The starting design was a 93-residue minibinder that lay with its first helix across the copper chaperone PCu(A)C from Plesiomonas, and with its second strand paired against a strand of the target. All the structures and binding effects here were predicted by computation, and none was measured at the bench.

The target sequence: MRAGLISLLLLAAGFAQAELQVAEPYVRATVPGAQMSAAFATLFNPEDDERHLVAVSSPVAKQVELHDMVVSPDGVMNMQKVEQITIPAKGTLMLKPGSLHIMLLQLTQPLPAGTEVPLTLTFDNGQQVQIQATAREVKPAGHHHPKS

The starting binder: ERYIEFEAEVFDDEELMDLLIIAYDFLDQNLKLNKGKKGKRVGKIEFRKTKKKGKGGKRRARMRVEIDEDDDQEFERLTRAFYKEIEKYEESR

This is the structural model for those sequences.
């Protein structure tokens, strides 16, 4: 047996990378004059350890916060700032309406539908992921939701 | 405490988020516009889904917007302005 073959296999395993992946990022499109919006995405953590999202920044907002929709014991839903969002080891976390999401505060510009919004996600290990989130219409004009 | 109360039917969590963002944006804009009067926080938004009623999975949701405003005329103005923003949304969806 040749030692070189074993060494090559180890190198290939070392390049399998455990980078966090982002799918379907989008921002809620705004009307002119709006001061805030929200961003959503699906996060995939391929690593064997939990990963914590601790900050987000964007040139389109002076302040960006991580929020959750929480239900108090009396059944009231509120948006609440959280200090971090945990993505399970080898797991998926959705940032979605009605749940964990990114709030864009003090917008520096309008975000009409189709605008590409740069977001920088910072994790607990100091890694940063840069994405482009497309602004989507707040209220689609077509048949969107059936009404009774 | 004074509250603006609002009920809506929502089909999904995107419509819920729409209403929440509209309410927060309204409060943030009016807090800035009224800074010289009170300069205060507008309080918090409480949003409660009621028990499922109707068909197709729609739910009624009650929003309560706490307003730190002691003047009756100004509170009524804010209330009317808030309802106008909600009405615009309802007509567009």
């Amino acid at each position: 047996m040749r030692a070189g073959l074993i060494s090559l296999l180890l190198l290939a395993a070392g390049f399998a990378q455990a980078e966090l992946q982002v799918a379907e990022p989008y921002v809620r499109a705004t009307v002119p004059g709006a001061q805030m919006s929200a961003a959503f995405a699906t996060l995939f953590n391929p690593e064997d350890d939990e990963r914590h999202l601790v900050a987000v920044s964007s040139p389109v907002a002076k302040q960006v916060e991580l929020h959750d929709m929480v239900v108090s014991p009396d059944g009231v839903m509120n948006m609440q700032k959280v200090e971090q969002i945990t993505i399970p080891a080898k797991g998926t976390l959705m940032l979605k309406p009605g749940s964990l999401h990114i709030m864009l505060l003090q917008l520096t510009q309008p975000l009409p539908a189709g605008t590409e919004v740069p977001l920088t996600l910072t994790f607990d290990n100091g890694q940063q992921v840069q994405i482009q989130a497309t602004a989507r219409e707040v209220k689609p004009a077509g048949h969107h939701h059936p009404k009774s | 405490e004074r509250y603006i109360e609002f009920e809506a039917e929502v089909f999904d969590d995107e419509e819920l988020m729409d209403l929440l963002i509209i309410a927060y944006d309204f409060l943030d804009q009016n807090l800035k516009l009224n800074k010289g009067k009170k300069g205060k926080r507008v309080g918090k938004i409480e949003f409660r889904k009621t028990k499922k009623k109707g068909k197709g999975g729609k739910r009624r949701a009650r929003m309560r917007v706490e307003i730190d405003e002691d003047d009756d005329q100004e509170f009524e103005r804010l209330t009317r302005a808030f309802y106008k923003e909600i009405e615009k949304y309802e007509e567009s969806r």

Along the helix, the binder's Met17 rested on the target's Phe40, Pro97 and His101, Asp18 formed a salt bridge with target Arg28, and Asp25 hydrogen-bonded to the backbone of target Gln35. The binder's Leu20, Tyr24 and Phe47 met a patch of target methionines, at positions 36, 69, 77 and 79. Each variant was compared with the parent sequence, meaning the best design up to that point.

Mutating Tyr24 to Leu and Ser92 to Lys tightened the binder's predicted hold on the target. Leucine touched target Met36 and Met79 as tyrosine had, and a compact, nonpolar side chain may suit those flexible neighbors. Lys92, in the second helix, only grazed target Val31, where serine had made no lasting contact. The contributions could not be separated, and both mutations entered the parent sequence.

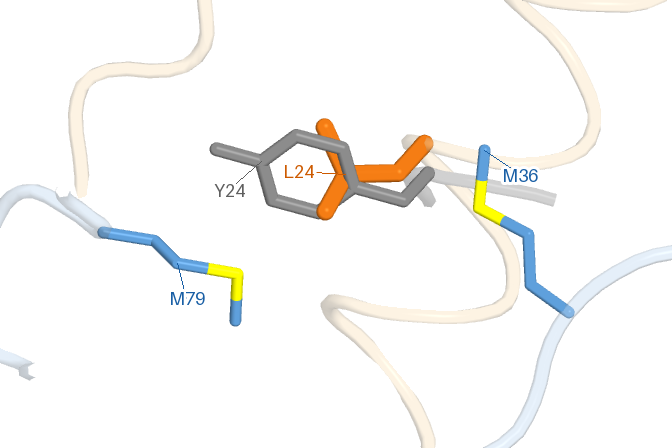
Tyr24 to Leu beside target Met36 and Met79, with the old side chain in gray, the new in orange and target residues in blue. Dashes in these pictures mark polar contacts in a single prediction; the discussion ignores those that don't recur across predictions.

Modeling suggested that, upon changing Ile21 to Tyr and Ile45 to Val, the binder lost much of its affinity. Ile21 had sat against target Arg28, Met36 and Met103, while Ile45, in the strand, had brushed target Met77 and Asn78. The variant could not be placed reliably. Tyrosine may have been too bulky for that site, but this remained a guess, and the pair was dropped.

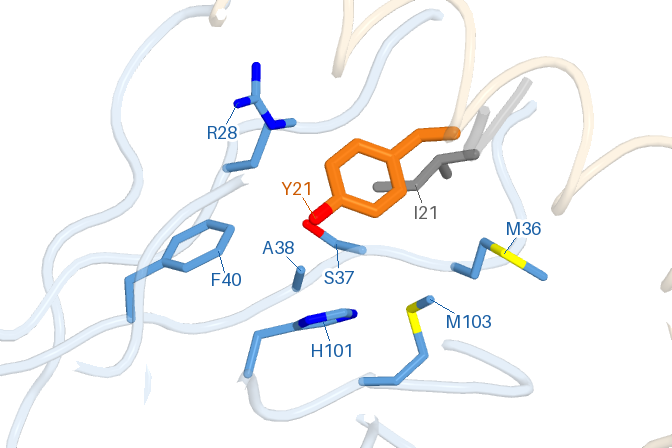
Ile21 to Tyr among target Arg28, Met36, Ser37, Ala38, Phe40, His101 and Met103.

With Val42 to Phe and Ile86 to Ala, predicted binding came out stronger than for the parent sequence. Neither position had made a steady target contact, and the new phenylalanine, in a loop, only skimmed target Met36. Elsewhere, the binder's Ile45 gained a backbone hydrogen bond and side-chain contact with target Met79, and Phe11 reached target His143, though a few helix contacts lapsed. The benefit may have come indirectly, through better strand pairing. Both mutations were kept.

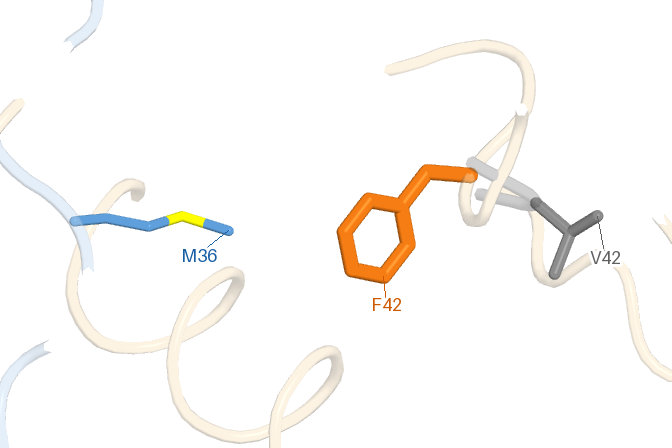
Val42 to Phe near target Met36, with the old binder superimposed on the new pose.

Next came Ile21 to Leu, Gly56 to Asp and Lys58 to Arg, which the models marked as probably a worse binder. Leucine kept isoleucine's target neighbors, by now including Ser37, and added Ala38. The two loop residues made no steady contact, and the binder's Phe11 slipped from target His143. The contacts offered no clear explanation, and the parent sequence stood.

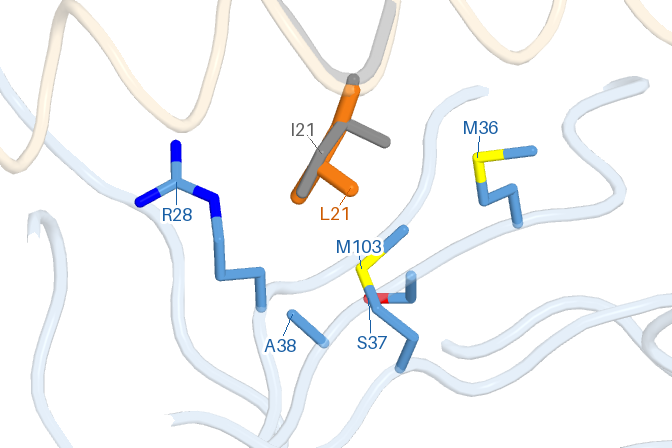
Ile21 to Leu with target Arg28, Met36, Ser37, Ala38 and Met103.

Combining Ile21 to Leu, Leu24 to Phe and Ile45 to Val was highly unfavorable for predicted binding. Phe24 reached target Met79 as well as Met36, but Leu21 lost target Arg28 and Met36, and Val45 lost the backbone hydrogen bond to target Met79. The larger ring may have crowded the methionines and disturbed both helix and strand. The variant was discarded.

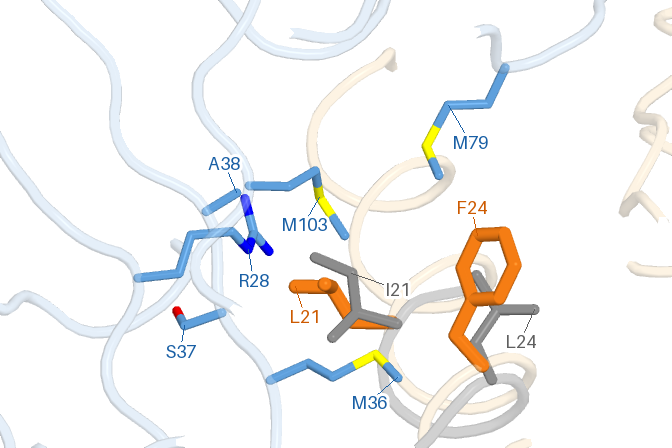
Ile21 to Leu and Leu24 to Phe against target Arg28, Met36, Ser37, Ala38, Met79 and Met103.

Changing Ile21 to Leu and Lys58 to Arg left the computed grip looser than that of the parent sequence. Leu21 no longer touched target Met36, and Arg58 gained only a glancing contact with target Gly142 and His143. Leucine branches one carbon farther from the backbone than isoleucine, so it may have filled the site less snugly. Neither mutation was retained.

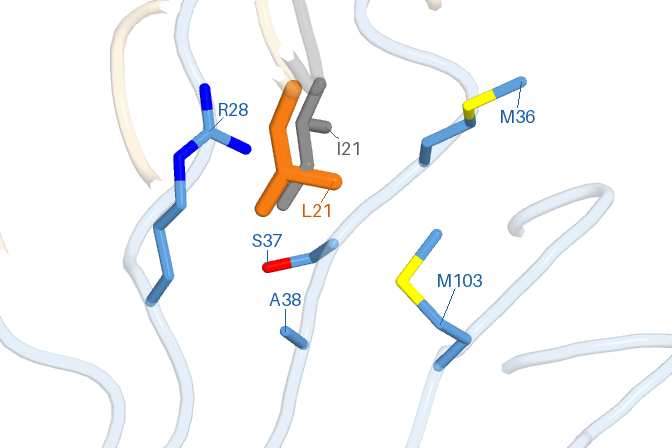
Ile21 to Leu near target Arg28, Met36, Ser37, Ala38 and Met103.

The models indicated that, with Ile21 to Leu and Glu46 to Lys, the binder lost affinity. Leu21 again added target Ala38 to isoleucine's contacts, and Lys46, reversing a charge on the strand, kept target Val76 and added Asn78. Extra neighbors at these positions did not account for the decline, and the parent sequence was unchanged.

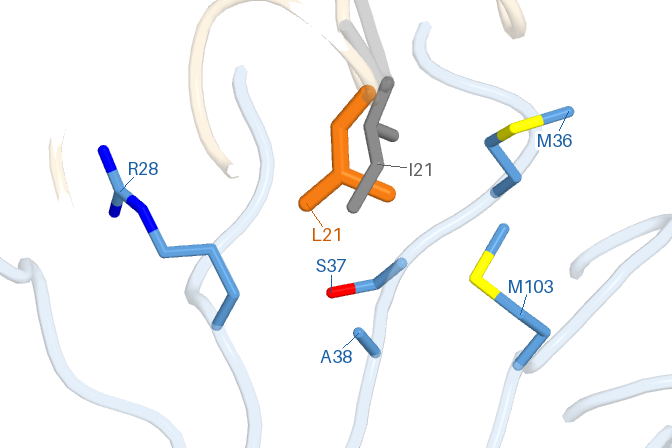
Ile21 to Leu surrounded by target Arg28, Met36, Ser37, Ala38 and Met103.

With Phe11 to Leu and Glu90 to Leu, modeled binding came out weaker. The phenylalanine had lain across target Pro140, Ala141 and His143, whereas the smaller leucine reached only Pro140. Position 90 stayed clear of the target. The binder's Ile45 also lost its hold on target Met79, so either lost patch could have mattered. This pair was set aside.

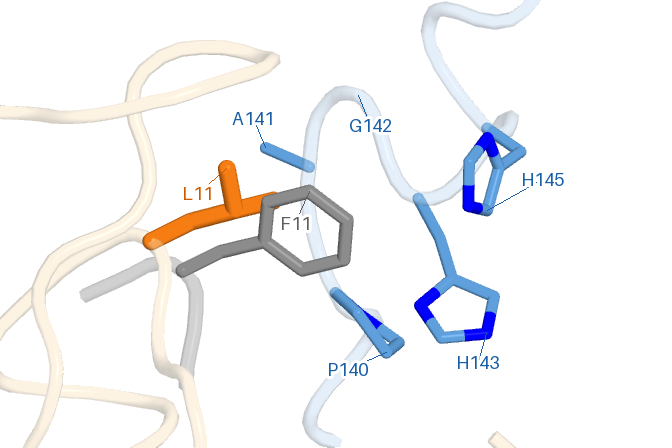
Phe11 to Leu beside target Pro140, Ala141, Gly142, His143 and His145.

Arg41 to Lys, Gly56 to Asp and Lys58 to Arg together gave what was probably a better binder, according to the prediction. None of the three new loop residues touched the target steadily, and the binder's Phe11 drew back from target His143, so the contacts did not explain the gain. All three joined the parent sequence. Two had earlier fared worse in the company of Leu21, which cast suspicion on that leucine.

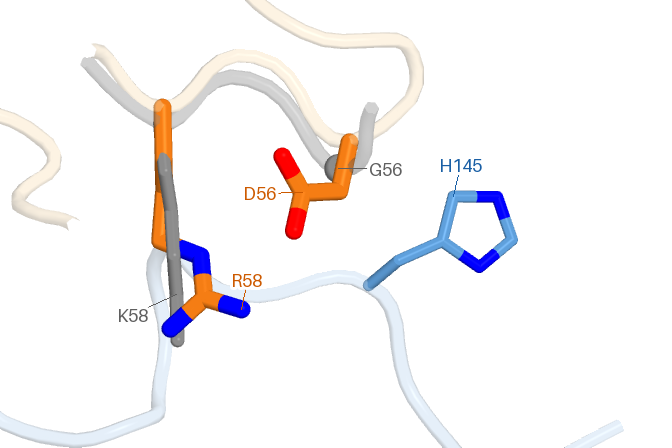
Lys58 to Arg and Gly56 to Asp, shown with target His145.

The combination of Glu14 to Asp, Ile21 to Leu and Asp25 to Asn was predicted to be unfavorable for binding. The shorter Asp14 traded a salt bridge with target Arg136 for one with Arg28 and let go of Pro97. Leu21 lost target Met36 and Met103, while Asn25 still hydrogen-bonded to the target backbone. The binder shifted, and its Ile45 lost the backbone bond to target Met79. The variant was not taken forward.

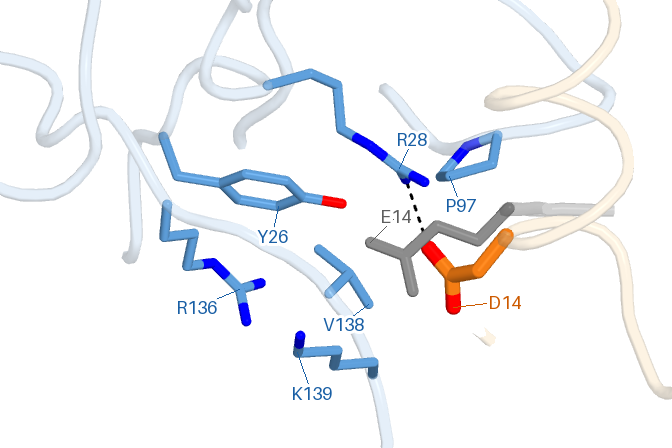
Glu14 to Asp with target Tyr26, Arg28, Pro97, Arg136, Val138 and Lys139.

Mutating Asp25 to Asn, Lys35 to Glu and Glu87 to Asp left the predicted hold far looser. Binder positions 35 and 87 were out of contact before and after. Asn25 added a hydrogen bond to the backbone of target Met36 but no longer nestled against Gln35 and Met36, and the binder's Glu14 swapped target Arg136 for Arg28. Aspartate, which accepts hydrogen bonds through both oxygens, may seat the helix better here. All three were dropped.

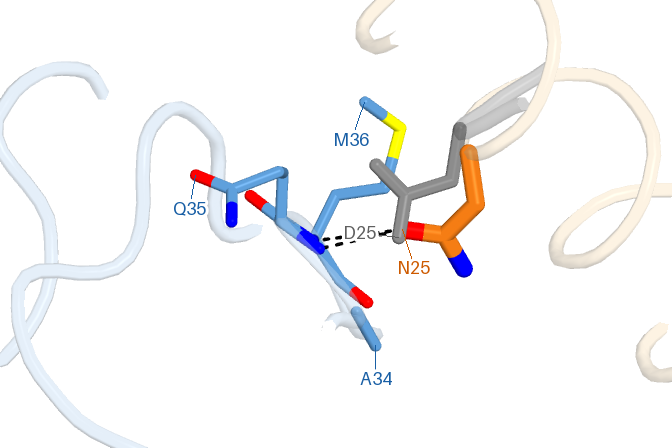
Asp25 to Asn against target Ala34, Gln35 and Met36.

Modeling suggested that, upon changing Asp28 to Pro, Gln29 to His and Arg48 to Val, the binder suffered a large loss of affinity. Asp28 had leaned on target Met36, Gln29 had hydrogen-bonded to the backbone of target Gly33, and Arg48 had only grazed the target. No trustworthy arrangement emerged for the variant, which was discarded. Proline lacks the backbone amide hydrogen a helix needs, making it a plausible, though unproven, cause.

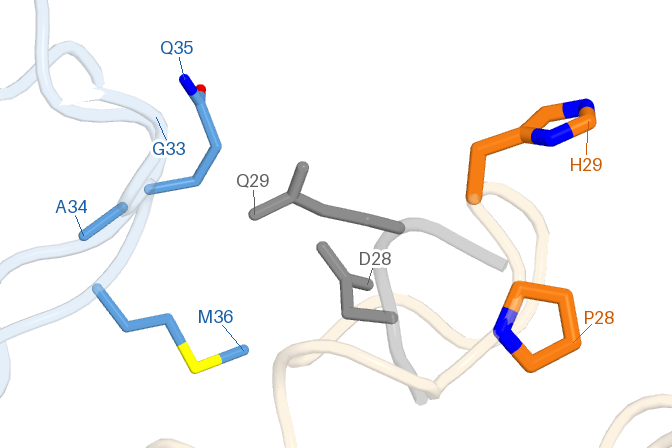
Gln29 to His and Asp28 to Pro near target Gly33, Ala34, Gln35 and Met36, with the variant overlaid on the earlier design's pose.

With Leu20 to Thr and Ile21 to Leu, computed binding came out much weaker than for the parent sequence. Thr20 still touched target Met79, but offered it a smaller, more polar surface, and threonine also sits less comfortably in a helix. The binder's Leu21 and Asp25 both lost target Met36. The nonpolar face of the helix had probably been eroded, and the pair was not kept.

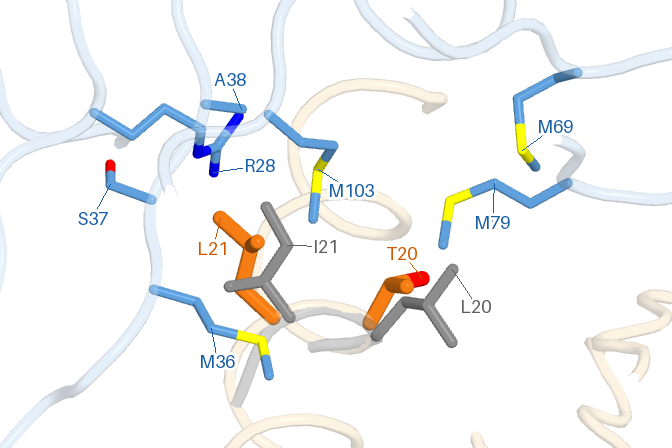
Ile21 to Leu and Leu20 to Thr with target Arg28, Met36, Ser37, Ala38, Met69, Met79 and Met103.

Phe11 to Ala, Glu14 to Asp and Ile45 to Val yielded a variant modeled as probably a poorer binder. Ala11 gave up a light touch on target His143, Asp14 lost target Arg136 and Val138, and Val45 kept only its backbone bond to target Met79. Each shortened side chain seemed to fall short of a partner, and the parent sequence stayed.

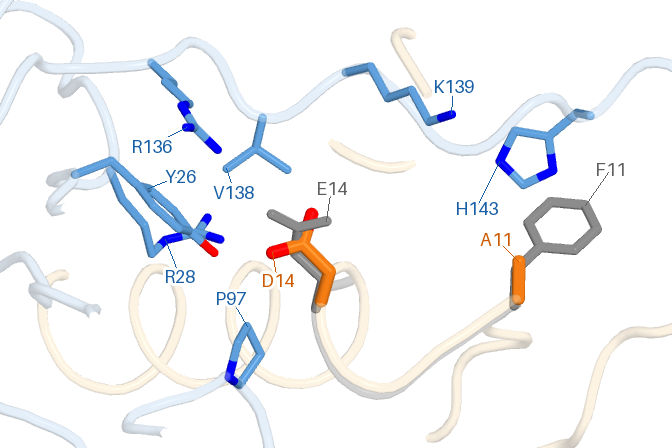
Glu14 to Asp and Phe11 to Ala with target Tyr26, Arg28, Pro97, Arg136, Val138, Lys139 and His143.

Pairing Ile21 to Leu with Ile45 to Val was unfavorable for predicted binding. Leu21 exchanged target Ser37 for Ala38, and Val45 preserved both kinds of contact with target Met79. Such small differences did not readily explain the loss, and neither mutation was adopted.

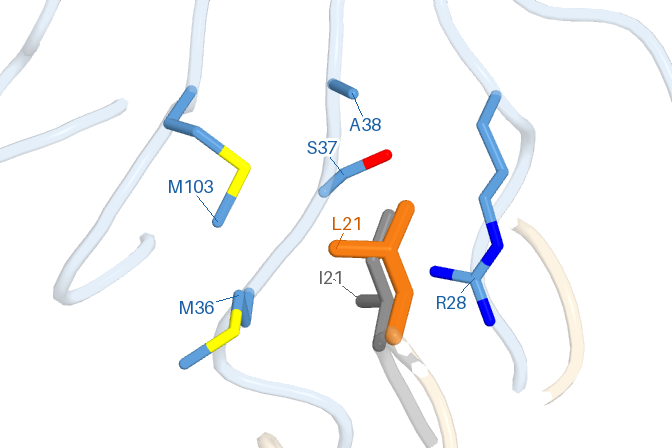
Ile21 to Leu amid target Arg28, Met36, Ser37, Ala38 and Met103.

The best design therefore carried Tyr24 to Leu, Arg41 to Lys, Val42 to Phe, Gly56 to Asp, Lys58 to Arg, Ile86 to Ala and Ser92 to Lys. It was predicted to bind far better than the starting design, with a confidently modeled interface.

Its sequence: ERYIEFEAEVFDDEELMDLLIIALDFLDQNLKLNKGKKGKKFGKIEFRKTKKKGKDGRRRARMRVEIDEDDDQEFERLTRAFYKEAEKYEEKR

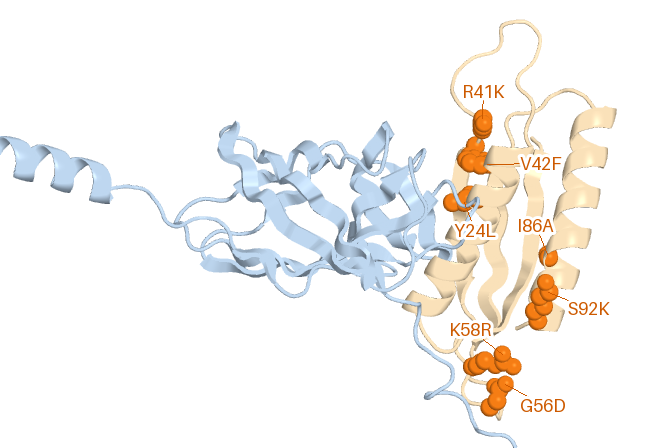
The whole final complex, with the target in pale blue, the binder in pale orange and side chains that differ from the start as orange spheres.

The predictions favored a binder that covered the target's methionine-rich surface with nonpolar side chains: Met17 on target Pro97 and His101, Leu20 on target Met79, Ile21 on target Arg28, Met36, Ser37 and Met103, and Leu24 on target Met36. Beside the helix, the binder's Ile45 and Phe47 paired through their backbones with target Met79 and Met77. The favored polar anchors were Glu14 reaching target Arg136, Asp18 bridging to target Arg28, and Asp25 and Gln29 bonding to the backbone of target Gln35 and Gly33.

The predictions disfavored every variant that replaced Ile21, shortened Ile45, Glu14 or Phe11, or neutralized Asp25, as well as those with Thr20, Phe24 or a proline in the helix. Because mutations always came in groups, these were patterns rather than isolated effects, but they argued for preserving the exact shapes of this core, even against conservative swaps.